# Exploring a nanobody interface with a DUF4258 protein

The starting design is a 121-residue nanobody aimed at a DUF4258 domain-containing protein. All structures and binding effects here are computed estimates, untested by experiment.

The target, possibly one domain of the full protein: MRNEKITYRLHSVKRMFERKISAEEVRYVLETGEAIEEYPDDTPYPSRLILGCYKGRIIHIVAANNRLDEEIIVITVYEPDPSEWDQECKKRIR

The starting nanobody: QVQLVESGGGLVQAGGSLRLSCTASGYGVTVSLMAWYRQAPGKERELVAAILSSGSTRYADSVKGRFTISRDNTKNTVSLQMDSLKPEDTAVYYCNAFIEDSRRGTATEFWGQGTQVTVSS

Folding the sequences together gives this model.
């Protein structure tokens, strides 16, 4: 396990509950996933869109890295909509 | 400073019942989501049940109709009533909670130490 702590925006916790995405799935994607977009201008910290797959479930996480406090901040979590993403869920269609 | 204190595990015969309890302690603690996970030997940890501060609940399919999660927001306590227990329910059960930081609009994940539940046939 990484040394970094995982902090969640409050709406992300509610969305995880609504979408039945567990803390274990989020941790797995954060540890093993691929950054597919970068948002260097996000405040207070730069963020990235991370793609992962947990037991056949494709998950996107927007997360920021607070390097000063060794903290990963989960901003949002969702399953990508196939009408908005390519087959690998790596590139936007529109 | 925040601690999750679990209780209620033990040994029970198949068909029996147990009630797990978990309290989030600490100064000024507000909890957004509380949950129970379990891990059986040789298996990955899995979600059993979760409950929001609003009272909305979710259950793993394997425990629906047998387990009931509830919470007392005044005491920051979550309970898991486990009925009709099966040997397959044998596992270490972990309390999980998301503790709010209202200044940042965030929550941080905490885990308890785990409590053993053993269901004999």
């Amino acid at each position: 396990m990484r040394n970094e702590k995982i902090t969640y925006r409050l709406h992300s916790v509610k969305r995880m509950f609504e979408r039945k995405i567990s803390a274990e799935e989020v941790r797995y994607v954060l540890e093993t996933g691929e950054a597919i977009e970068e948002y260097p201008d996000d405040t207070p910290y730069p963020s990235r869109l991370i793609l992962g797959c947990y037991k056949g479930r494709i998950i996107h996480i927007v997360a920021a890295n607070n390097r000063l406090d060794e903290e990963i901040i989960v901003i949002t979590v969702y399953e990508p909509d196939p009408s908005e993403w390519d087959q690998e869920c790596k590139k936007r269609i529109r | 400073q925040v601690q999750l204190v679990e209780s209620g595990g033990g040994l029970v015969q198949a068909g029996g019942s147990l009630r797990l309890s978990c309290t989030a302690s600490g100064y000024g603690v507000t909890v957004s989501l509380m949950a129970w996970y379990r891990q059986a030997p040789g298996k990955e940890r899995e979600l059993v049940a979760a409950i929001l501060s609003s009272g909305s609940t979710r259950y793993a399919d394997s425990v629906k109709g047998r387990f009931t999660i509830s919470r007392d927001n005044t005491k920051n306590t979550v309970s898991l009533q486990m009925d009709s227990l099966k040997p397959e329910d044998t596992a270490v059960y972990y309390c999980n909670a998301f503790i709010e930081d209202s200044r940042r609009g965030t929550a941080t994940e905490f885990w308890g130490q785990g409590t053993q539940v053993t269901v004999s046939s």

Numbering runs sequentially along each chain, without an antibody scheme.

The nanobody's CDR3 loop follows a target strand, with Ala107 and Gly105 forming backbone hydrogen bonds to target Tyr8 and Leu10. Binder Leu33 in CDR1 and Ala50, Leu52, Ser56 and Arg58 in CDR2 gather around Phe17 on a target helix. The framework joins in too, with Glu44 and Arg45 forming salt bridges to target Lys55 and Glu24.

Each candidate is built on the current lead, initially this design, and compared with it.

## p.Gly105Asp

Does p.Gly105Asp improve or worsen predicted binding? Neither; it looks neutral.

This CDR3 position keeps its backbone hydrogen bond to target Leu10, a bond that needs no particular side chain. The added carboxylate finds no partner here, and the change is set aside.

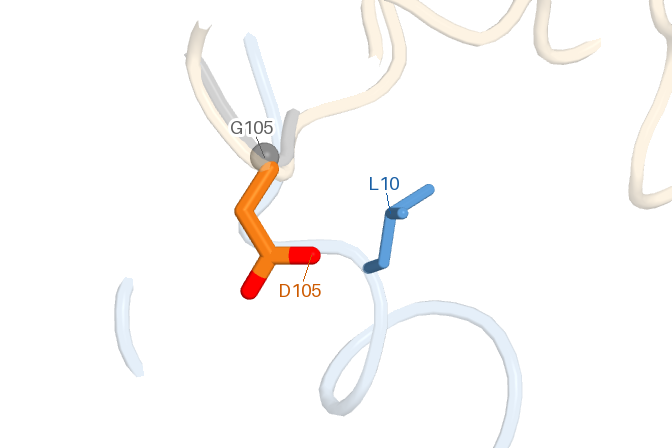
The p.Gly105Asp change beside target Leu10, with the old side chain in gray, the new one in orange and target residues in blue. Throughout, dashed lines are the polar contacts of just the one model drawn; a bond that most other predictions lack is treated as absent in the text.

## p.Leu52His and p.Ala107Leu

Is the variant with p.Leu52His and p.Ala107Leu expected to bind worse? Yes, worse.

His52 in CDR2 still meets target Phe17. Leu107 in CDR3 keeps its backbone bond and reaches target Leu10 and Val13, but binder Gly105 loses its bond to Leu10. Extra bulk may disturb the loop, though either change could be responsible.

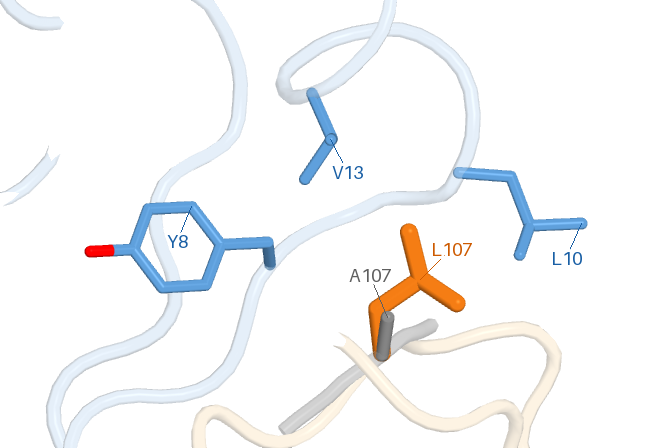
The p.Ala107Leu change with target Tyr8, Leu10 and Val13.

## p.Leu52Phe and p.Ala107Val

Up, down or flat: predicted binding after p.Leu52Phe and p.Ala107Val? Down, by a lot.

Phe52 touches target Lys14 as well as Phe17, while Val107 keeps its backbone bond and settles against target Tyr8, Leu10 and Val13. These added contacts don't explain the drop, and the starting design remains the current lead.

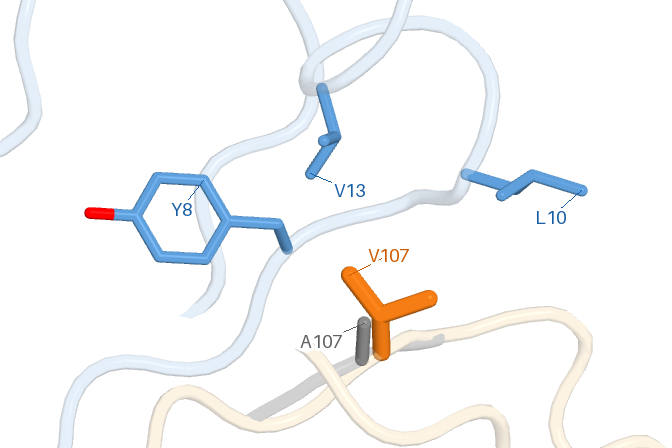
The p.Ala107Val change with target Tyr8, Leu10 and Val13.

## p.Arg58Asn

Does p.Arg58Asn improve modelled binding, or is it a liability? It improves binding in the model.

Arg58 in CDR2 rests against target Phe17 and Lys20, putting like charges close together. Neutral Asn58 touches both and adds a hydrogen bond to the Phe17 backbone. That exchange plausibly helps in this setting, although binder Arg45 loses its salt bridge to target Glu24. This candidate becomes the current lead.

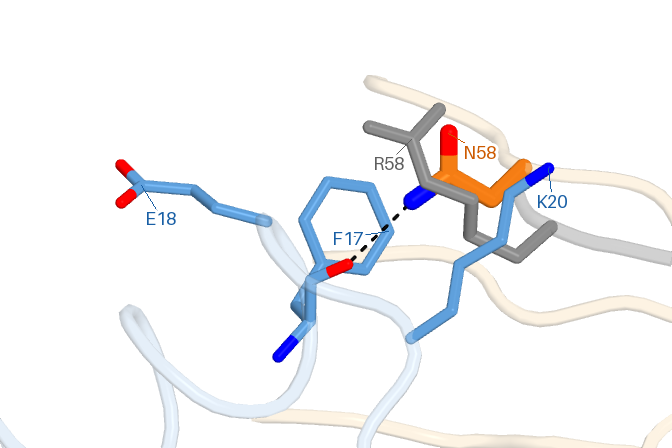
The p.Arg58Asn change with target Phe17, Glu18 and Lys20.

## p.Leu52Met and p.Thr106Leu

Do p.Leu52Met and p.Thr106Leu strengthen or weaken predicted binding? Neither; the pair looks neutral.

Met52 preserves the nonpolar contact with target Phe17. Leu106 in CDR3 lies along target Thr7, Tyr8 and Arg9, as threonine does, and also reaches Ile73. The Arg45 salt bridge returns, but there is no net gain to carry forward.

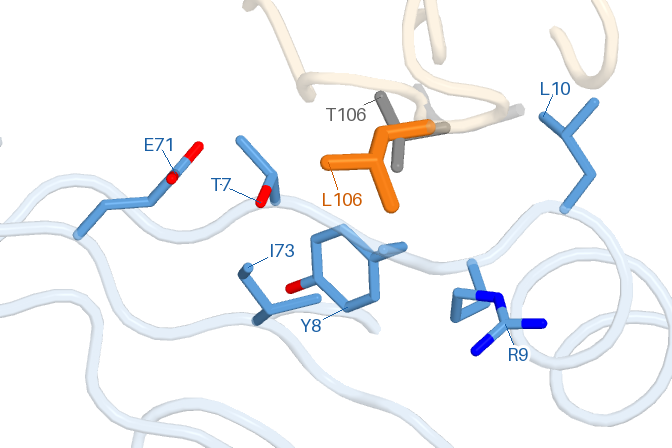
The p.Thr106Leu change with target Thr7, Tyr8, Arg9, Leu10, Glu71 and Ile73.

## p.Leu52Phe and p.Thr57Arg

Will p.Leu52Phe with p.Thr57Arg bind worse in the model? No, about equally.

Phe52 spreads from target Phe17 onto Val13 and Lys14, while its CDR2 neighbour at 57 only grazes Phe17 as either residue. An aromatic ring can apparently fit at 52 in some combinations. The current lead stands.

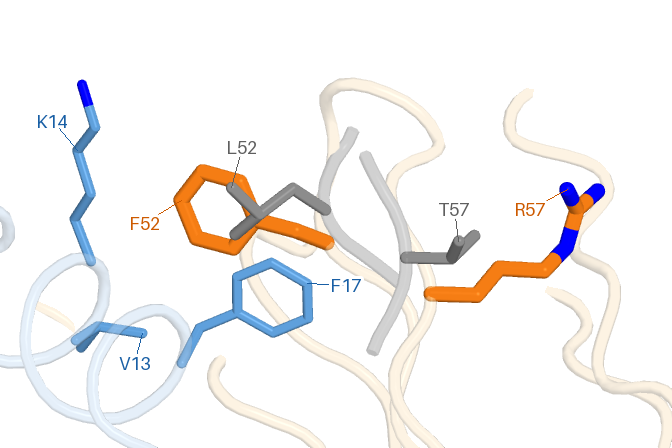
The p.Leu52Phe and p.Thr57Arg changes with target Val13, Lys14 and Phe17.

## p.Leu52Gly

Where does predicted binding go after p.Leu52Gly: up, down or nowhere? Down.

Without a side chain, position 52 all but loses touch with target Phe17. Framework Tyr37 and Arg45 gain interactions with target Glu24, yet these don't compensate. This single change suggests that covering the Phe17 ring matters, and leucine stays.

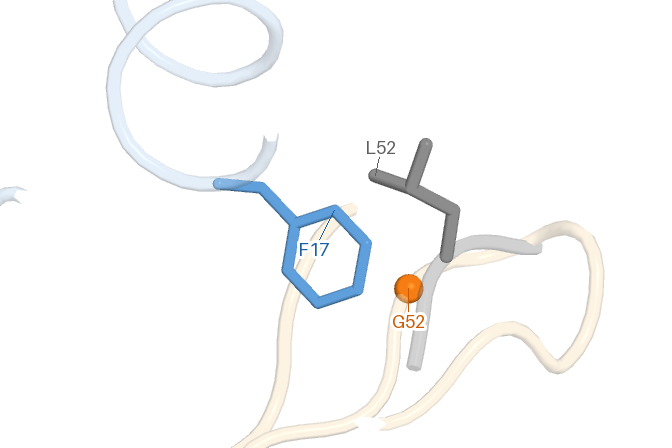
The p.Leu52Gly change beside target Phe17.

## p.Arg104Gln and p.Ala107Val

Are p.Arg104Gln and p.Ala107Val a help or a liability? Neither; they are predicted to be neutral.

In CDR3, Arg104 bridges to target Glu71 while sitting near the positive Lys5. Gln104 gives up both for a backbone-mediated bond to target Arg9, and binder Arg103 takes over the old role, which may cushion the swap. Val107 leans on target Tyr8, while binder Glu100 and Thr106 lose contacts. Neither change is kept.

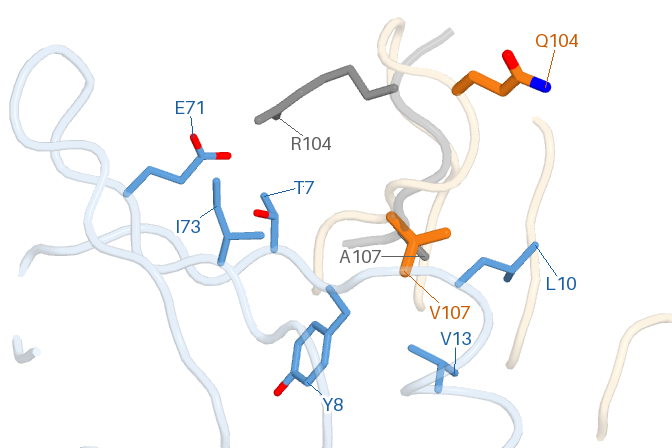
The p.Ala107Val and p.Arg104Gln changes with target Thr7, Tyr8, Leu10, Val13, Glu71 and Ile73.

## p.Phe98Tyr and p.Gly105Asp

Do p.Phe98Tyr and p.Gly105Asp improve or worsen predicted binding? They improve it.

Tyr98 in CDR3 retains the ring's contacts with target Tyr8 and Val13. Asp105 keeps its backbone bond, nestles against target Leu10 and this time forms a salt bridge with Arg9. Binder Thr108 gains a hydrogen bond to target Thr7, and the Arg45 bridge returns.

Since Asp105 alone is neutral in the starting design, the benefit may depend on its company. Both changes enter the current lead.

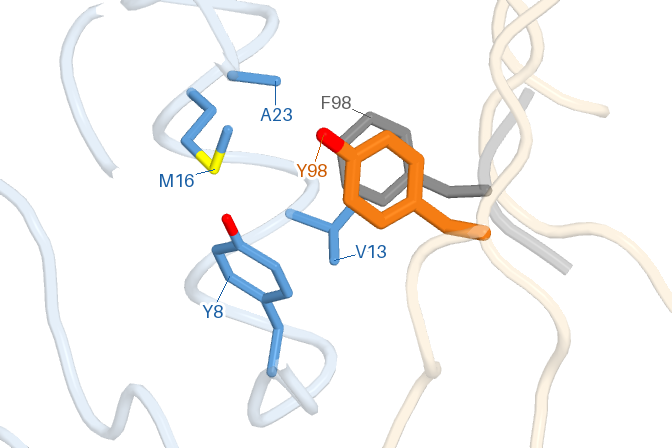
The p.Phe98Tyr change with target Tyr8, Val13, Met16 and Ala23.

## p.Ala50Ile

Is the p.Ala50Ile variant predicted to bind worse? No, about the same.

Like alanine, Ile50 in CDR2 touches target Phe17. However, binder Leu33 loses Phe17 and Asn58 loses target Lys20. The larger side chain may simply displace its neighbours, and alanine stays.

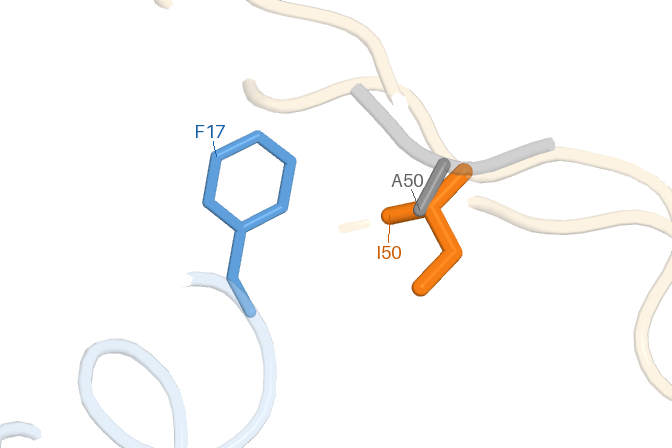
The p.Ala50Ile change beside target Phe17.

## p.Ser32Asp and p.Leu52Pro

Up, down or flat: modelled binding after p.Ser32Asp and p.Leu52Pro? Up.

Position 32 in CDR1 only brushes target Leu10 and Val13, before and after. Pro52 maintains the contact with target Phe17. Proline offers a nonpolar ring and might steady CDR2, but the contacts don't explain the gain or separate the changes. Both join the current lead.

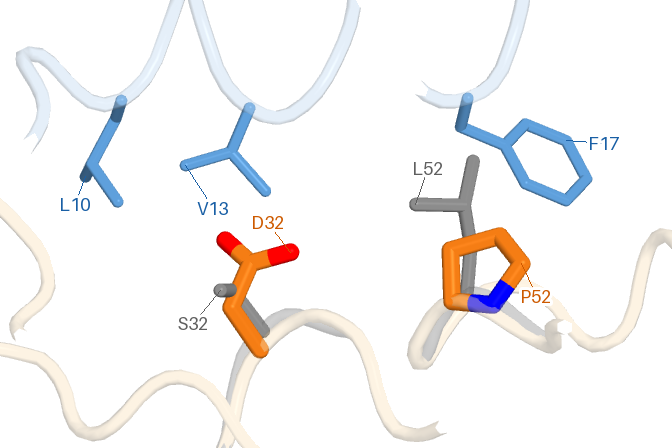
The p.Ser32Asp and p.Leu52Pro changes with target Leu10, Val13 and Phe17.

## p.Pro52Phe and p.Asn58Thr

Do p.Pro52Phe and p.Asn58Thr help predicted binding, or are they a liability? They're a large liability.

Phe52 still meets target Phe17, but Thr58 loses both the contact and the hydrogen bond with that residue and scarcely reaches Lys20. Framework Tyr37 and Arg45 also let go of target Glu24. Short, branched threonine may lack the reach, though losing proline could contribute. The pair is dropped.

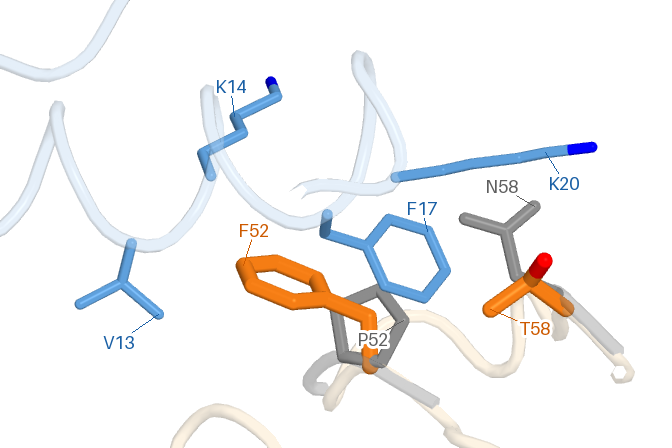
The p.Asn58Thr and p.Pro52Phe changes with target Val13, Lys14, Phe17 and Lys20.

## p.Ser56Asp and p.Tyr98Trp

Is predicted binding better or worse with p.Ser56Asp and p.Tyr98Trp? Much worse.

In CDR2, Asp56 largely gives up serine's contact with target Phe17. Trp98 extends beyond target Tyr8 and Val13 to Met16 and Ala23, but binder Leu33 loses Val13, and Tyr37 loses target Ser22 and its hydrogen bond to Ala23. Tryptophan may crowd its neighbours, and a charge may be unwelcome beside Phe17. Neither is retained.

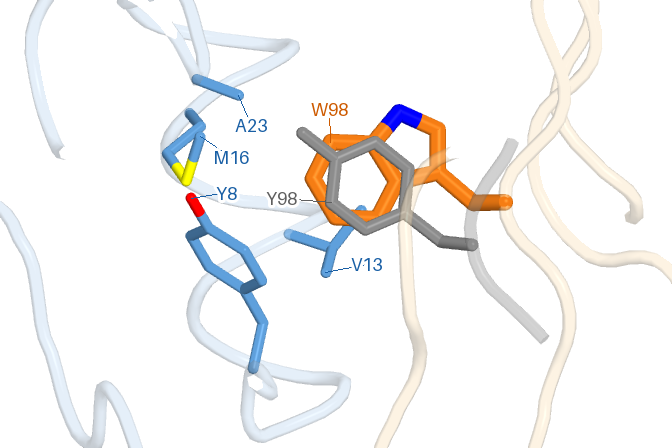
The p.Tyr98Trp change with target Tyr8, Val13, Met16 and Ala23.

## p.Glu100Arg and p.Asp105Thr

Should we expect weaker binding from p.Glu100Arg with p.Asp105Thr? Yes, it is predicted to be weaker.

Arg100 in CDR3 still touches target Leu10, but Thr105 loses the Arg9 salt bridge and the backbone bond to Leu10. Binder Arg104 also loses its bridge to target Glu71. Removing negative charge near Arg9 may loosen the loop, though the changes can't be judged separately. The current lead holds.

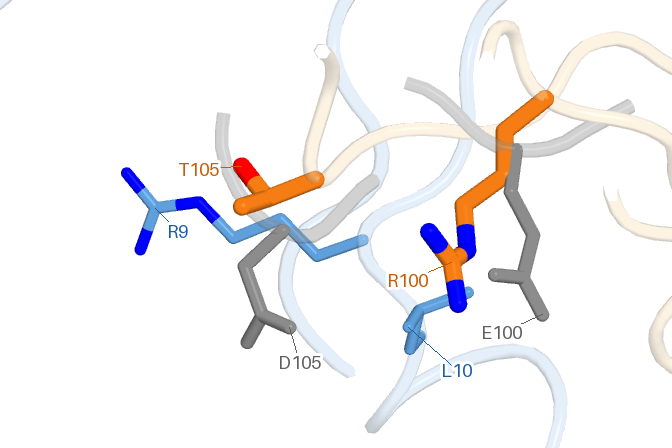
The p.Asp105Thr and p.Glu100Arg changes with target Arg9 and Leu10.

## p.Asn58Arg

Does predicted binding rise, fall or stay flat after p.Asn58Arg? It stays flat.

Arginine still touches target Phe17 and Lys20, but forfeits the hydrogen bond and again brings like charges together. Asparagine's earlier advantage therefore seems to depend on the surrounding design, for reasons these contacts don't reveal. Asn58 stays.

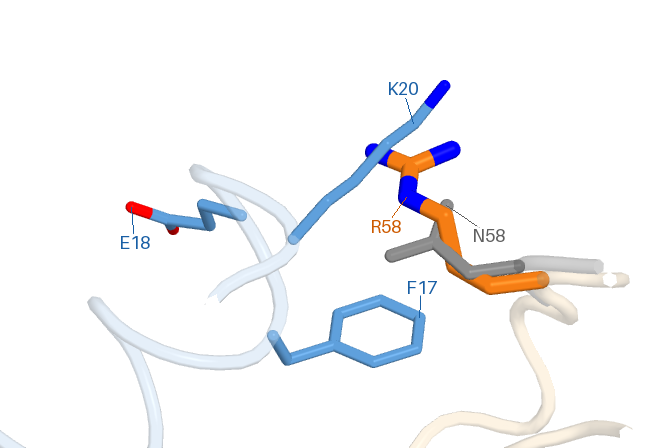
The p.Asn58Arg change with target Phe17, Glu18 and Lys20.

## p.Tyr59Phe and p.Glu109Ser

Are p.Tyr59Phe and p.Glu109Ser an asset or a liability? Neither; they look neutral in the model.

In CDR2, Phe59 lacks the backbone-mediated bond that Tyr59 makes to target Lys20. In CDR3, Ser109 keeps the backbone bond to target Ile6 but loses the Arg27 salt bridge. The lost interactions seem dispensable here, and the current lead is unchanged.

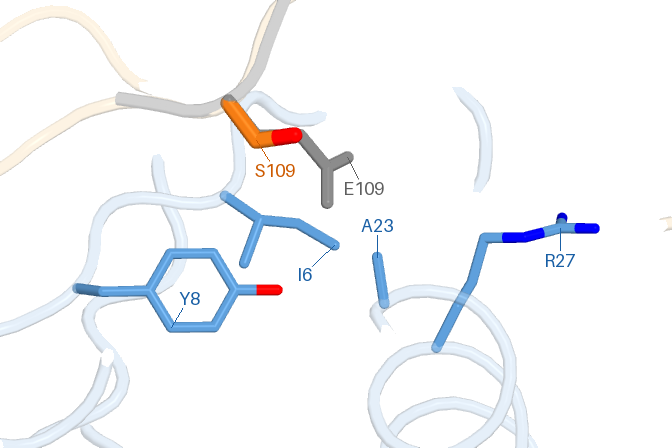
The p.Glu109Ser change with target Ile6, Tyr8, Ala23 and Arg27.

## p.Tyr98Met

Does p.Tyr98Met improve or worsen predicted binding? Neither; it comes out about level.

Met98 keeps target Tyr8 but loses Val13, while binder Glu109 gains contact with target Ile6. A flexible nonpolar chain apparently can stand in for the ring. With no gain, tyrosine stays.

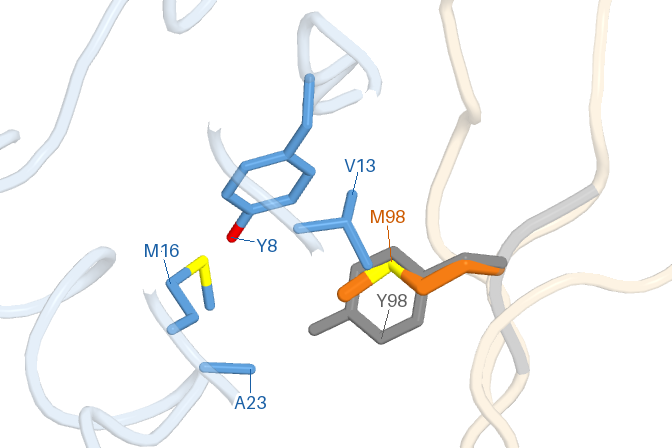
The p.Tyr98Met change with target Tyr8, Val13, Met16 and Ala23.

## What this target wants

The best design carries p.Ser32Asp, p.Leu52Pro, p.Arg58Asn, p.Phe98Tyr and p.Gly105Asp. It is predicted to bind far better than the start, with a confidently modelled interface.

Its sequence: QVQLVESGGGLVQAGGSLRLSCTASGYGVTVDLMAWYRQAPGKERELVAAIPSSGSTNYADSVKGRFTISRDNTKNTVSLQMDSLKPEDTAVYYCNAYIEDSRRDTATEFWGQGTQVTVSS

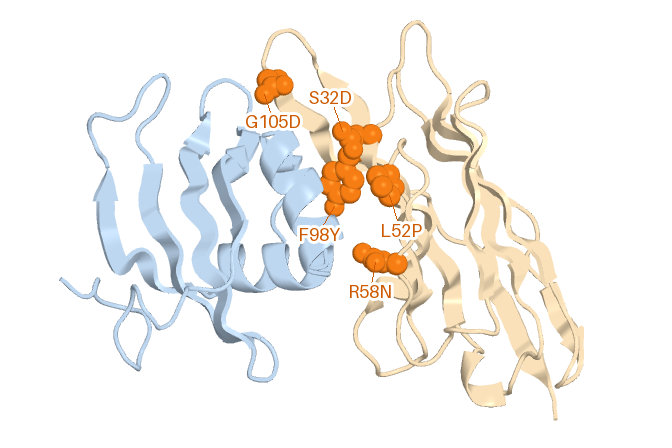
The whole final complex, with the target in pale blue, the binder in pale orange and side chains that differ from the start as orange spheres.

The predictions favor a CDR3 whose backbone at 105, 107 and 109 pairs with target Leu10, Tyr8 and Ile6. Aspartate at 105 suits target Arg9 when the loop allows a salt bridge. Position 98 takes a moderately sized, largely nonpolar side chain against target Tyr8, with tyrosine retained and methionine tolerated.

Around target Phe17, they favor close cover from binder Leu33, small residues at 50 and 56, and a nonpolar side chain at 52, where proline succeeds alongside Asp32. Position 58 should reach target Phe17 and Lys20, with asparagine better than or equal to arginine depending on context. Framework Tyr37, Glu44 and Arg45 complete the modelled interface around target Ala23, Lys55 and Glu24, though none is varied here.

The clearest thing to avoid is glycine at 52. Trp98 with Asp56, Thr58 with Phe52, and Arg100 with Thr105 are disfavored as pairs, and enlarging 107 never brings a predicted gain. Above all, the predictions discourage adding bulk that costs neighbouring residues their contacts.